Mutating a minibinder against a bacterial CheW-like domain protein

The target is a bacterial CheW-like domain protein.

Target sequence: MNNAKPNIVADTFKILILNIGNHYFGAPIESIQDVIQRNPTTPVPLTPPNIIGLLNLRGHIVTEIDVAYTLGIHNRDWLAGNNGYSIVINRGGEMYSLVFEGIGDVVDVMDSSIEKLPDTINRKWFSISRGVCRMGDKLVVLLDFNLMIDHLTPEPANMV

Starting binder sequence: KKYKLVFEIYDDDDDDFDFDIDDDDDDDFDDDDDEDIYVDEYNYDNGIRIIFRFAADDEEDVQRLARRLTRLILFSIRNSGGRRKLRARIRRR

The predicted pose of the binder on its target:
């Protein structure tokens, strides 16, 4: 019996549970700078459709992202009236607000419980996620927010 | 500190896009709107000018914002199938 691992660190990390309709997502807490209710935003002309606009958060100009649109989720009526939550992140010194309909608890996830995304999942989700995990009856898609930001300007889809 | 970002979108074969050459653009920002962001869009026969006016604490944040908006707008222009060009500049007042 090898006792070379006396400090067995559980391969767990904390995620914040998020949702848009019945779609559940998770993101590592360490990737999140702040979670706030949405603030009014200023629309920006000639930007891609997933860009809601700009807002000033305590002297920082933040770009607000329509996550539902980015993921191809049609349930977007909740966006009206500044409903939902802003998940504030910093990517390379640039601040973004990723908008979700709801927030849930912070939970521990074992690295070993992360499974591959099912083949039936939208390909957009493949490129911005790290897998899925099951929580009760819910399938939680683990998002990588840095990848999501990097995909704000996706390749033109009309040539696939 | 108050900043003005100017983006100009114009046709590739029309180098005579008429800028407003008035260098004394309106410099008096409304001070009671320090957290507000103003965006104005001006449409011309051969182009578009978009002007952002806002206050920010750090000039490097403004530079990063300008680059970010440049990327986003250029991507949108290319997706519309156009051959338009994009020009950007920053002014501090």
């Amino acid at each position: 019996m090898n006792n070379a691992k006396p400090n067995i660190v559980a391969d767990t990390f904390k995620i914040l549970i998020l949702n848009i309709g019945n779609h559940y997502f998770g993101a590592p807490i360490e990737s999140i700078q702040d979670v706030i209710q949405r603030n009014p935003t200023t629309p920006v002309p000639l930007t891609p459709p997933n860009i809601i606009g700009l807002l000033n958060l305590r002297g920082h100009i933040v770009t607000e992202i329509d996550v539902a649109y980015t993921l191809g989720i049609h349930n977007r009526d909740w966006l009206a009236g500044n409903n939902g939550y802003s998940i504030v992140i910093n990517r390379g010194g640039e601040m973004y607000s990723l908008v979700f309909e709801g927030i849930g608890d912070v939970v521990d996830v074992m690295d070993s419980s992360i499974e591959k995304l099912p083949d039936t999942i939208n390909r957009k989700w493949f490129s911005i996620s790290r897998g899925v995990c099951r929580m009760g009856d819910k399938l939680v898609v683990l998002l990588d927010f840095n990848l999501m930001i990097d995909h704000l300007t996706p390749e033109p889809a009309n040539m696939v | 500190k108050k900043y003005k970002l100017v983006f100009e979108i114009y046709d590739d074969d029309d180098d005579d896009f008429d800028f407003d050459i008035d260098d004394d653009d309106d410099d008096d920002f409304d001070d009671d709107d320090d957290e507000d962001i103003y965006v104005d869009e001006y449409n011309y026969d051969n182009g578009i000018r978009i002007i952002f006016r806002f206050a920010a604490d750090d000039e490097e944040d403004v530079q990063r914002l300008a680059r970010r908006l440049t990327r986003l707008i250029l991507f949108s222009i290319r997706n519309s199938g156009g051959r338009r060009k994009l020009r950007a500049r920053i002014r501090r007042r």

All structures and binding outcomes here are computed rather than measured.

1. L65P changes a leucine in the binder's helix that rests against target Ile61. The variant is a far poorer predicted binder than the starting design, which remains the parent sequence. Proline still reaches Ile61, and binder Ser76 gains a hydrogen bond to the backbone of target Leu46, while binder Arg68 shifts a hydrogen bond from target Thr63 to Tyr96. The likely problem is the helix itself, since proline lacks the amide hydrogen that helical hydrogen bonding needs.

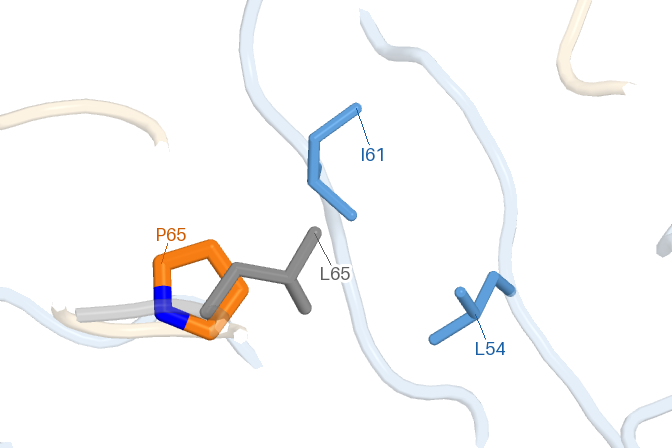
L65P near target Leu54 and Ile61, with the old side chain in gray, the new one in orange and target residues in blue. In every panel, a dashed line is a polar contact in that particular model; only those that persist from model to model count as bonds in the text.

2. R68Q replaces a helix arginine that hydrogen bonds to target Thr63 and the Met95 backbone and lies against Glu94 and Tyr96. Predicted binding is about the same, so the parent sequence stays. Glutamine hydrogen bonds to Thr63 and Tyr96 and still touches Glu94. A neutral polar side chain apparently does much of arginine's job, which suggests that the positive charge is dispensable.

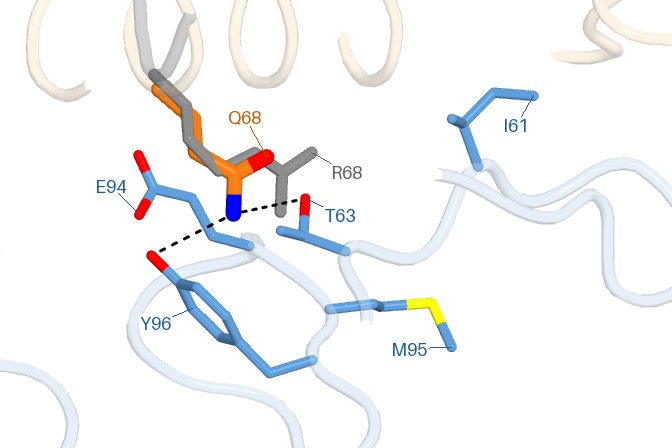
R68Q with target Thr63, Glu94, Met95 and Tyr96.

3. L69M alters a helix leucine that only grazes target Val44 and Leu54. This gives a better predicted binder, and it becomes the parent sequence. Methionine settles against both residues, while binder Val39 gains contact with target Val44 and binder Leu65 with target Leu54. The longer, unbranched side chain probably fills hydrophobic space that leucine cannot quite reach.

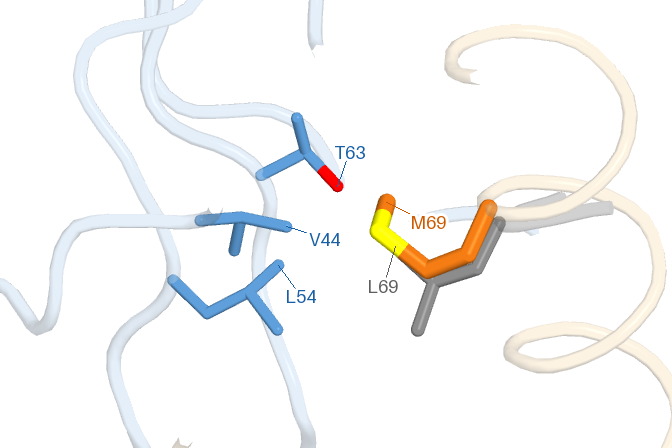
L69M beside target Val44, Leu54 and Thr63.

4. V39L, R67W and R68M come together. Val39, in the binder's second strand, touches target Thr42, Val44 and Pro45. In the helix, Arg67 has no lasting target contact, while Arg68 hydrogen bonds to target Thr63, forms a salt bridge with Glu94 and leans on Tyr96. The combination is a far poorer predicted binder and is dropped. Leu39 loses target Val44, Trp67 finds no partner, and Met68 keeps its neighbors but none of the polar bonds. Binder Ile48 also leaves target Leu46, and new backbone hydrogen bonds to target Asn56 and Gly59 evidently do not compensate. Looser strand packing and lost polar bonds are both plausible causes, but no one mutation can be blamed.

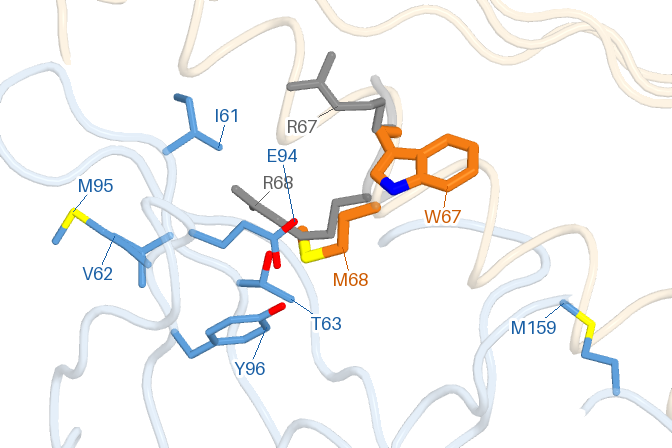
R68M and R67W, with target residues including Thr63, Glu94, Tyr96 and Met159.

5. R68N shortens the helix arginine that engages target Thr63, Glu94 and Tyr96. As a predicted binder the variant is on a par with the parent sequence, which is kept. Asparagine touches Glu94 and hydrogen bonds to Tyr96, giving up the salt bridge and the bond to Thr63. Neither interaction seems essential, at least when a polar side chain can bond to Tyr96 instead.

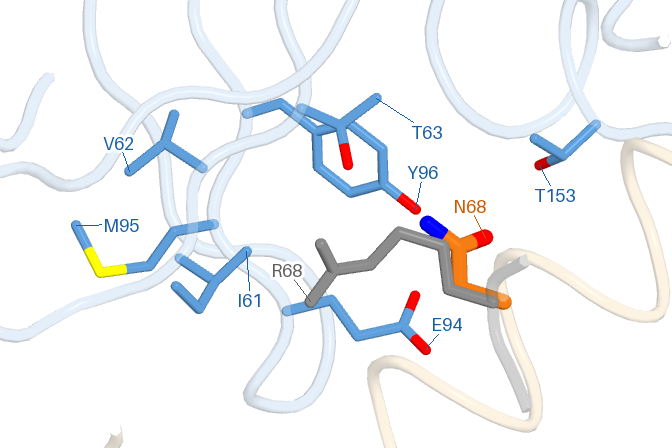
R68N among target Thr63, Glu94, Met95 and Tyr96.

6. V39L, L65P and I73L change the strand valine beside target Thr42, Val44 and Pro45, the helix leucine on target Leu54 and Ile61, and a helix isoleucine on target Leu46. The result is a far poorer predicted binder, and the parent sequence stands. The variant cannot be placed reliably on the target, so its contacts are unknown. L65P was very damaging alone in variant 1 and is the natural suspect, though the other two mutations may contribute.

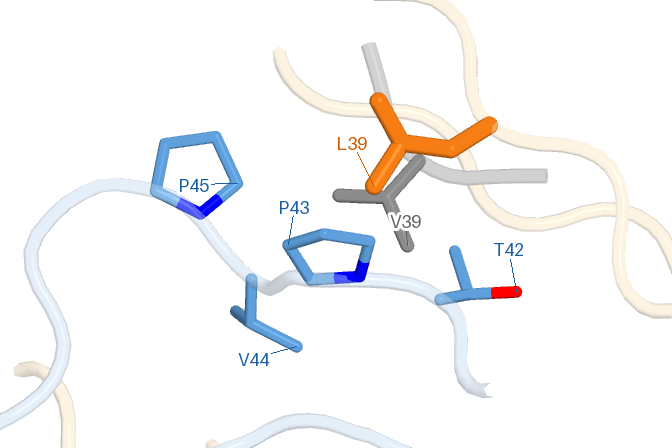
V39L with target Thr42, Pro43, Val44 and Pro45.

7. I37E, R67L and L72T affect a binder loop and the helix. Loop residue Ile37 makes a backbone hydrogen bond to target Thr42 and nestles among Leu54, Leu55, Asn56 and Ile61. Binder Arg67 has no regular partner, and Leu72 touches target Pro48, Ile51 and Thr153. This variant is a far poorer predicted binder and is discarded. No trustworthy bound arrangement emerges. On chemical grounds, glutamate would put a charge into a largely nonpolar patch, and threonine offers less hydrophobic surface and suits a helix less well than leucine, but their effects are not separated.

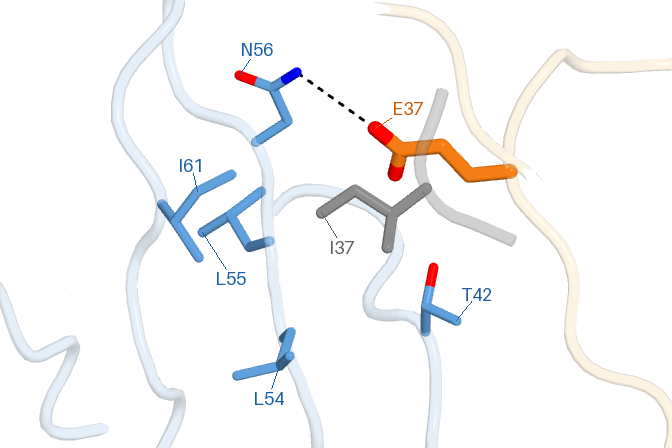
I37E with target Thr42, Leu54, Leu55, Asn56 and Ile61.

8. A56L, D61E and L72F span the binder's third strand and helix. In the parent sequence, strand residue Ala56 only brushes target Gly59, Asp61 scarcely reaches target His60, and Leu72 sits on target Pro48, Ile51 and Thr153. Together they make a better predicted binder, and all three join L69M in the parent sequence. Leu56 now meets target Ile61. Binder Glu61 lies against target His60 and hydrogen bonds both to it and to the backbone of target Ile61. Phe72 keeps leucine's contacts and adds target Thr47. Each mutation lengthens or enlarges a side chain while keeping its character, which probably closes small gaps, although the credit belongs to the set.

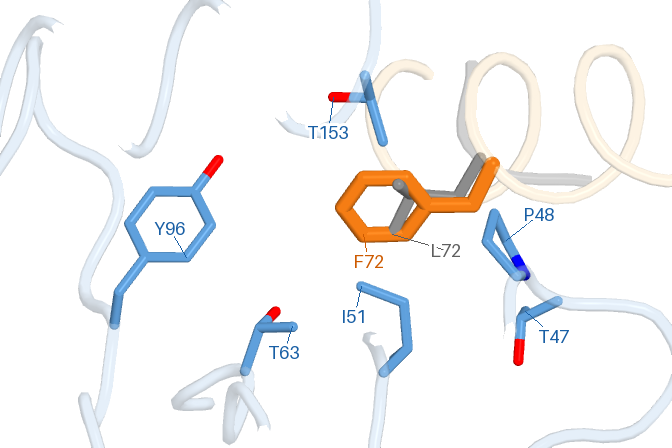
L72F with target residues including Thr47, Pro48, Ile51 and Thr153.

9. F54I replaces a third-strand phenylalanine that touches target Ile61. The variant is neither a better nor a poorer predicted binder, so Phe54 stays. Isoleucine makes no lasting target contact. Binder Leu56, Phe72 and Ser76 pick up contacts, while Glu61 and Arg64 lose some. The ring may be dispensable because binder Ile37, Leu56 and Leu65 also cover target Ile61.

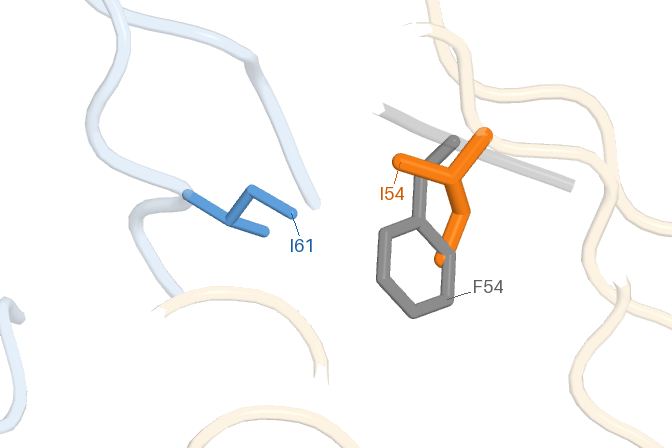
F54I and target Ile61.

10. F52Y, R64L and R78S are combined. Third-strand Phe52 lies on target Val44 and Leu54. In the helix, Arg64 touches target Gly93 and Glu94 and hydrogen bonds to the Gly93 backbone, while Arg78 has no consistent contact. A poorer predicted binder results, leaving the parent sequence unchanged. Tyr52 keeps the ring's contacts, Leu64 hardly reaches the target, and Ser78 stays out of contact. Binder Met69 loses target Leu54, binder Phe54 loses target Ile61, and binder Glu35 loses its backbone hydrogen bond to target Asn56. The cost could come from a hydroxyl disturbing the hydrophobic cluster, from the missing arginine hydrogen bond, or from both.

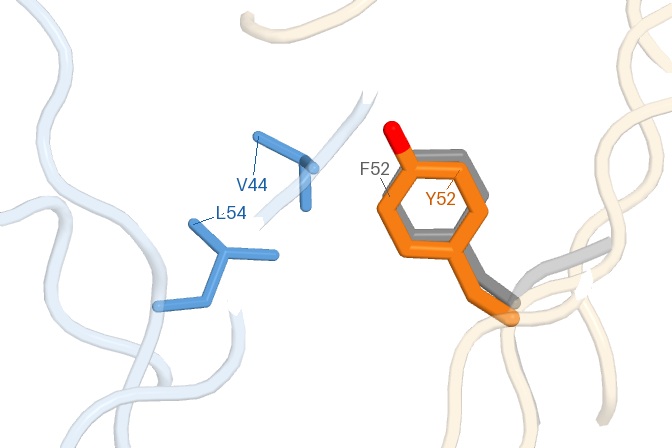
F52Y beside target Val44 and Leu54.

11. R68Q is now made in the current parent sequence, where the helix arginine hydrogen bonds to target Thr63, pairs with Glu94 and touches Tyr96. It is a comparable predicted binder and is not carried forward. Glutamine hydrogen bonds to Thr63 and Tyr96, as in variant 2, and binder Phe72 gains contact with Tyr96. The salt bridge again looks replaceable, perhaps because a charge pair near solvent gives little net benefit.

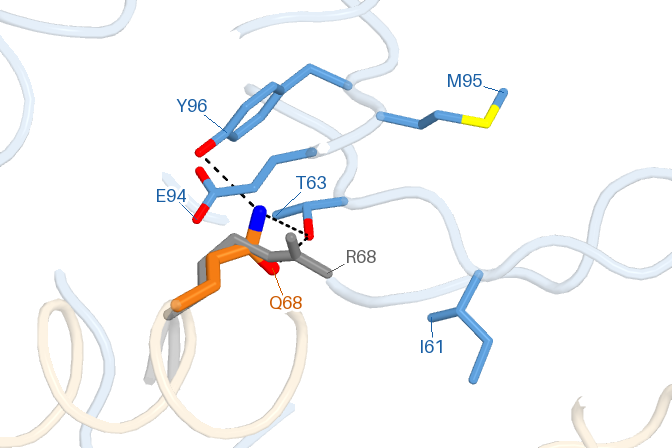
R68Q near target Ile61, Thr63, Glu94 and Tyr96.

12. I50V, L56G and F72P alter three hydrophobic binder residues. In the third strand, Ile50 covers target Pro45 and Leu46 and Leu56 touches target Ile61, while helix Phe72 meets target Thr47, Pro48, Ile51 and Thr153. The variant is a poorer predicted binder, and none of the mutations is kept. Val50 no longer reaches Leu46, Gly56 makes no stable contact, and Pro72 loses Thr47. Binder Val39 and Met69 also leave target Val44, though some contacts form elsewhere. Thinner hydrophobic packing is a reasonable explanation, possibly with helix strain from proline, but the individual shares are unknown.

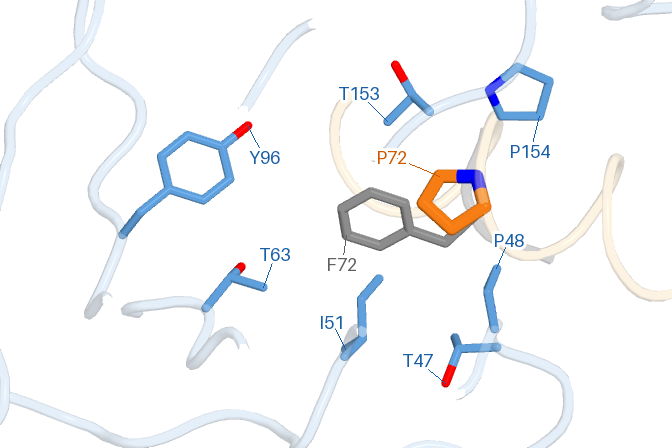
F72P with target residues including Thr47, Pro48, Ile51 and Thr153.

13. D40E lengthens a second-strand aspartate that has no persistent contact with the target. Predicted binding is essentially unchanged, and the parent sequence is retained. Glutamate finds no partner either, as might be expected for a swap that preserves charge away from the interface.

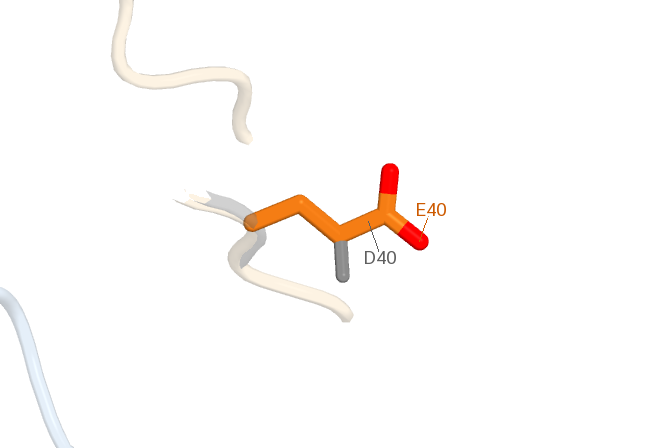
D40E, with no target residue near enough to be drawn.

14. E61A trims the helix glutamate that hydrogen bonds to target His60 and the backbone of target Ile61. This is a poorer predicted binder, so the glutamate stays. Alanine makes no lasting target contact, and binder Arg64 loses its packing against target Gly93. Because the mutation is made alone, it supports the inference that glutamate's reach and hydrogen bonds matter. It does not show how much D61E contributed in variant 8, since alanine removes the carboxylate altogether.

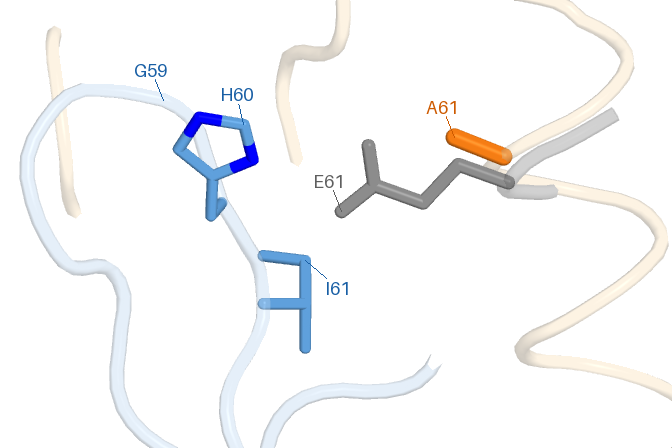
E61A beside target Gly59, His60 and Ile61.

15. I50R replaces the third-strand isoleucine lying over target Pro45 and Leu46. The variant is a far poorer predicted binder and is set aside. Arginine makes no stable target contact, and the changes spread. Binder Val39 loses target Val44, and binder Glu35 and Ile37 lose their backbone hydrogen bonds to target Asn56 and Thr42, although binder Asp36 gains a bond to Asn56. A long, charged side chain probably cannot settle on this nonpolar loop and disturbs the neighboring strand and loop of the binder.

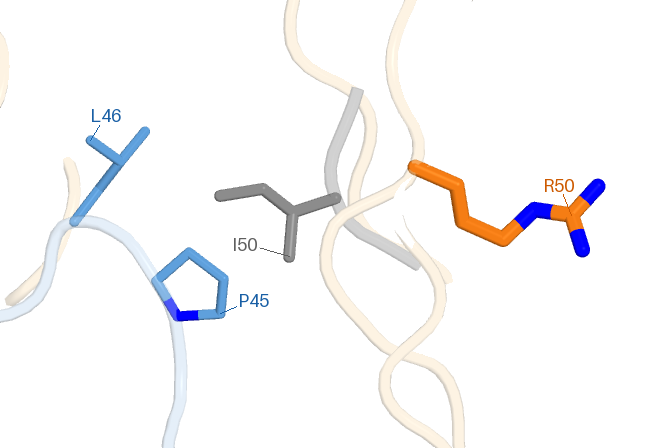
I50R with target Pro45 and Leu46.

The best design overall is variant 8, which carries A56L, D61E, L69M and L72F. It is a better predicted binder than the starting design, and its interface is modelled with confidence.

Final binder sequence: KKYKLVFEIYDDDDDDFDFDIDDDDDDDFDDDDDEDIYVDEYNYDNGIRIIFRFALDDEEEVQRLARRMTRFILFSIRNSGGRRKLRARIRRR

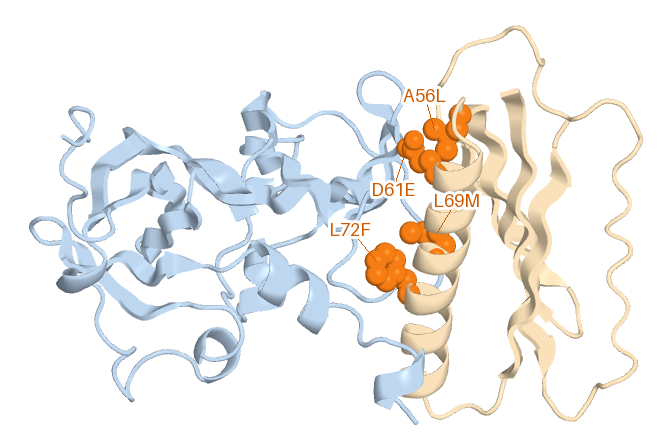
The final complex, with the target in pale blue, the binder in pale orange and side chains that differ from the start as orange spheres.

The predictions chiefly favor close hydrophobic cover of the target's loop from Thr42 to Pro48 and of its Leu54 and Ile61. Binder Ile50, supported by Ile9, Ile48 and Ile73, covers target Leu46, while binder Phe52 and Met69 bridge target Val44 and Leu54. Single mutations give the clearest support for a nonpolar residue at 50 and for methionine over leucine at 69. Isoleucine at binder position 37, leucine at 56 and phenylalanine at 72 fit the same pattern, though the evidence for them comes from combined mutations.

Among the binder's polar positions, the predictions favor glutamate at 61 to reach target His60 and the Ile61 backbone, and possibly arginine at 64 for the target's Gly93 backbone. Position 68 accepts arginine, glutamine or asparagine, position 54 tolerates isoleucine, and position 40 takes either acidic residue. The predictions argue most strongly against proline at helix position 65 and arginine at 50, and more tentatively against a charge at 37 or smaller side chains at 50, 56 and 72.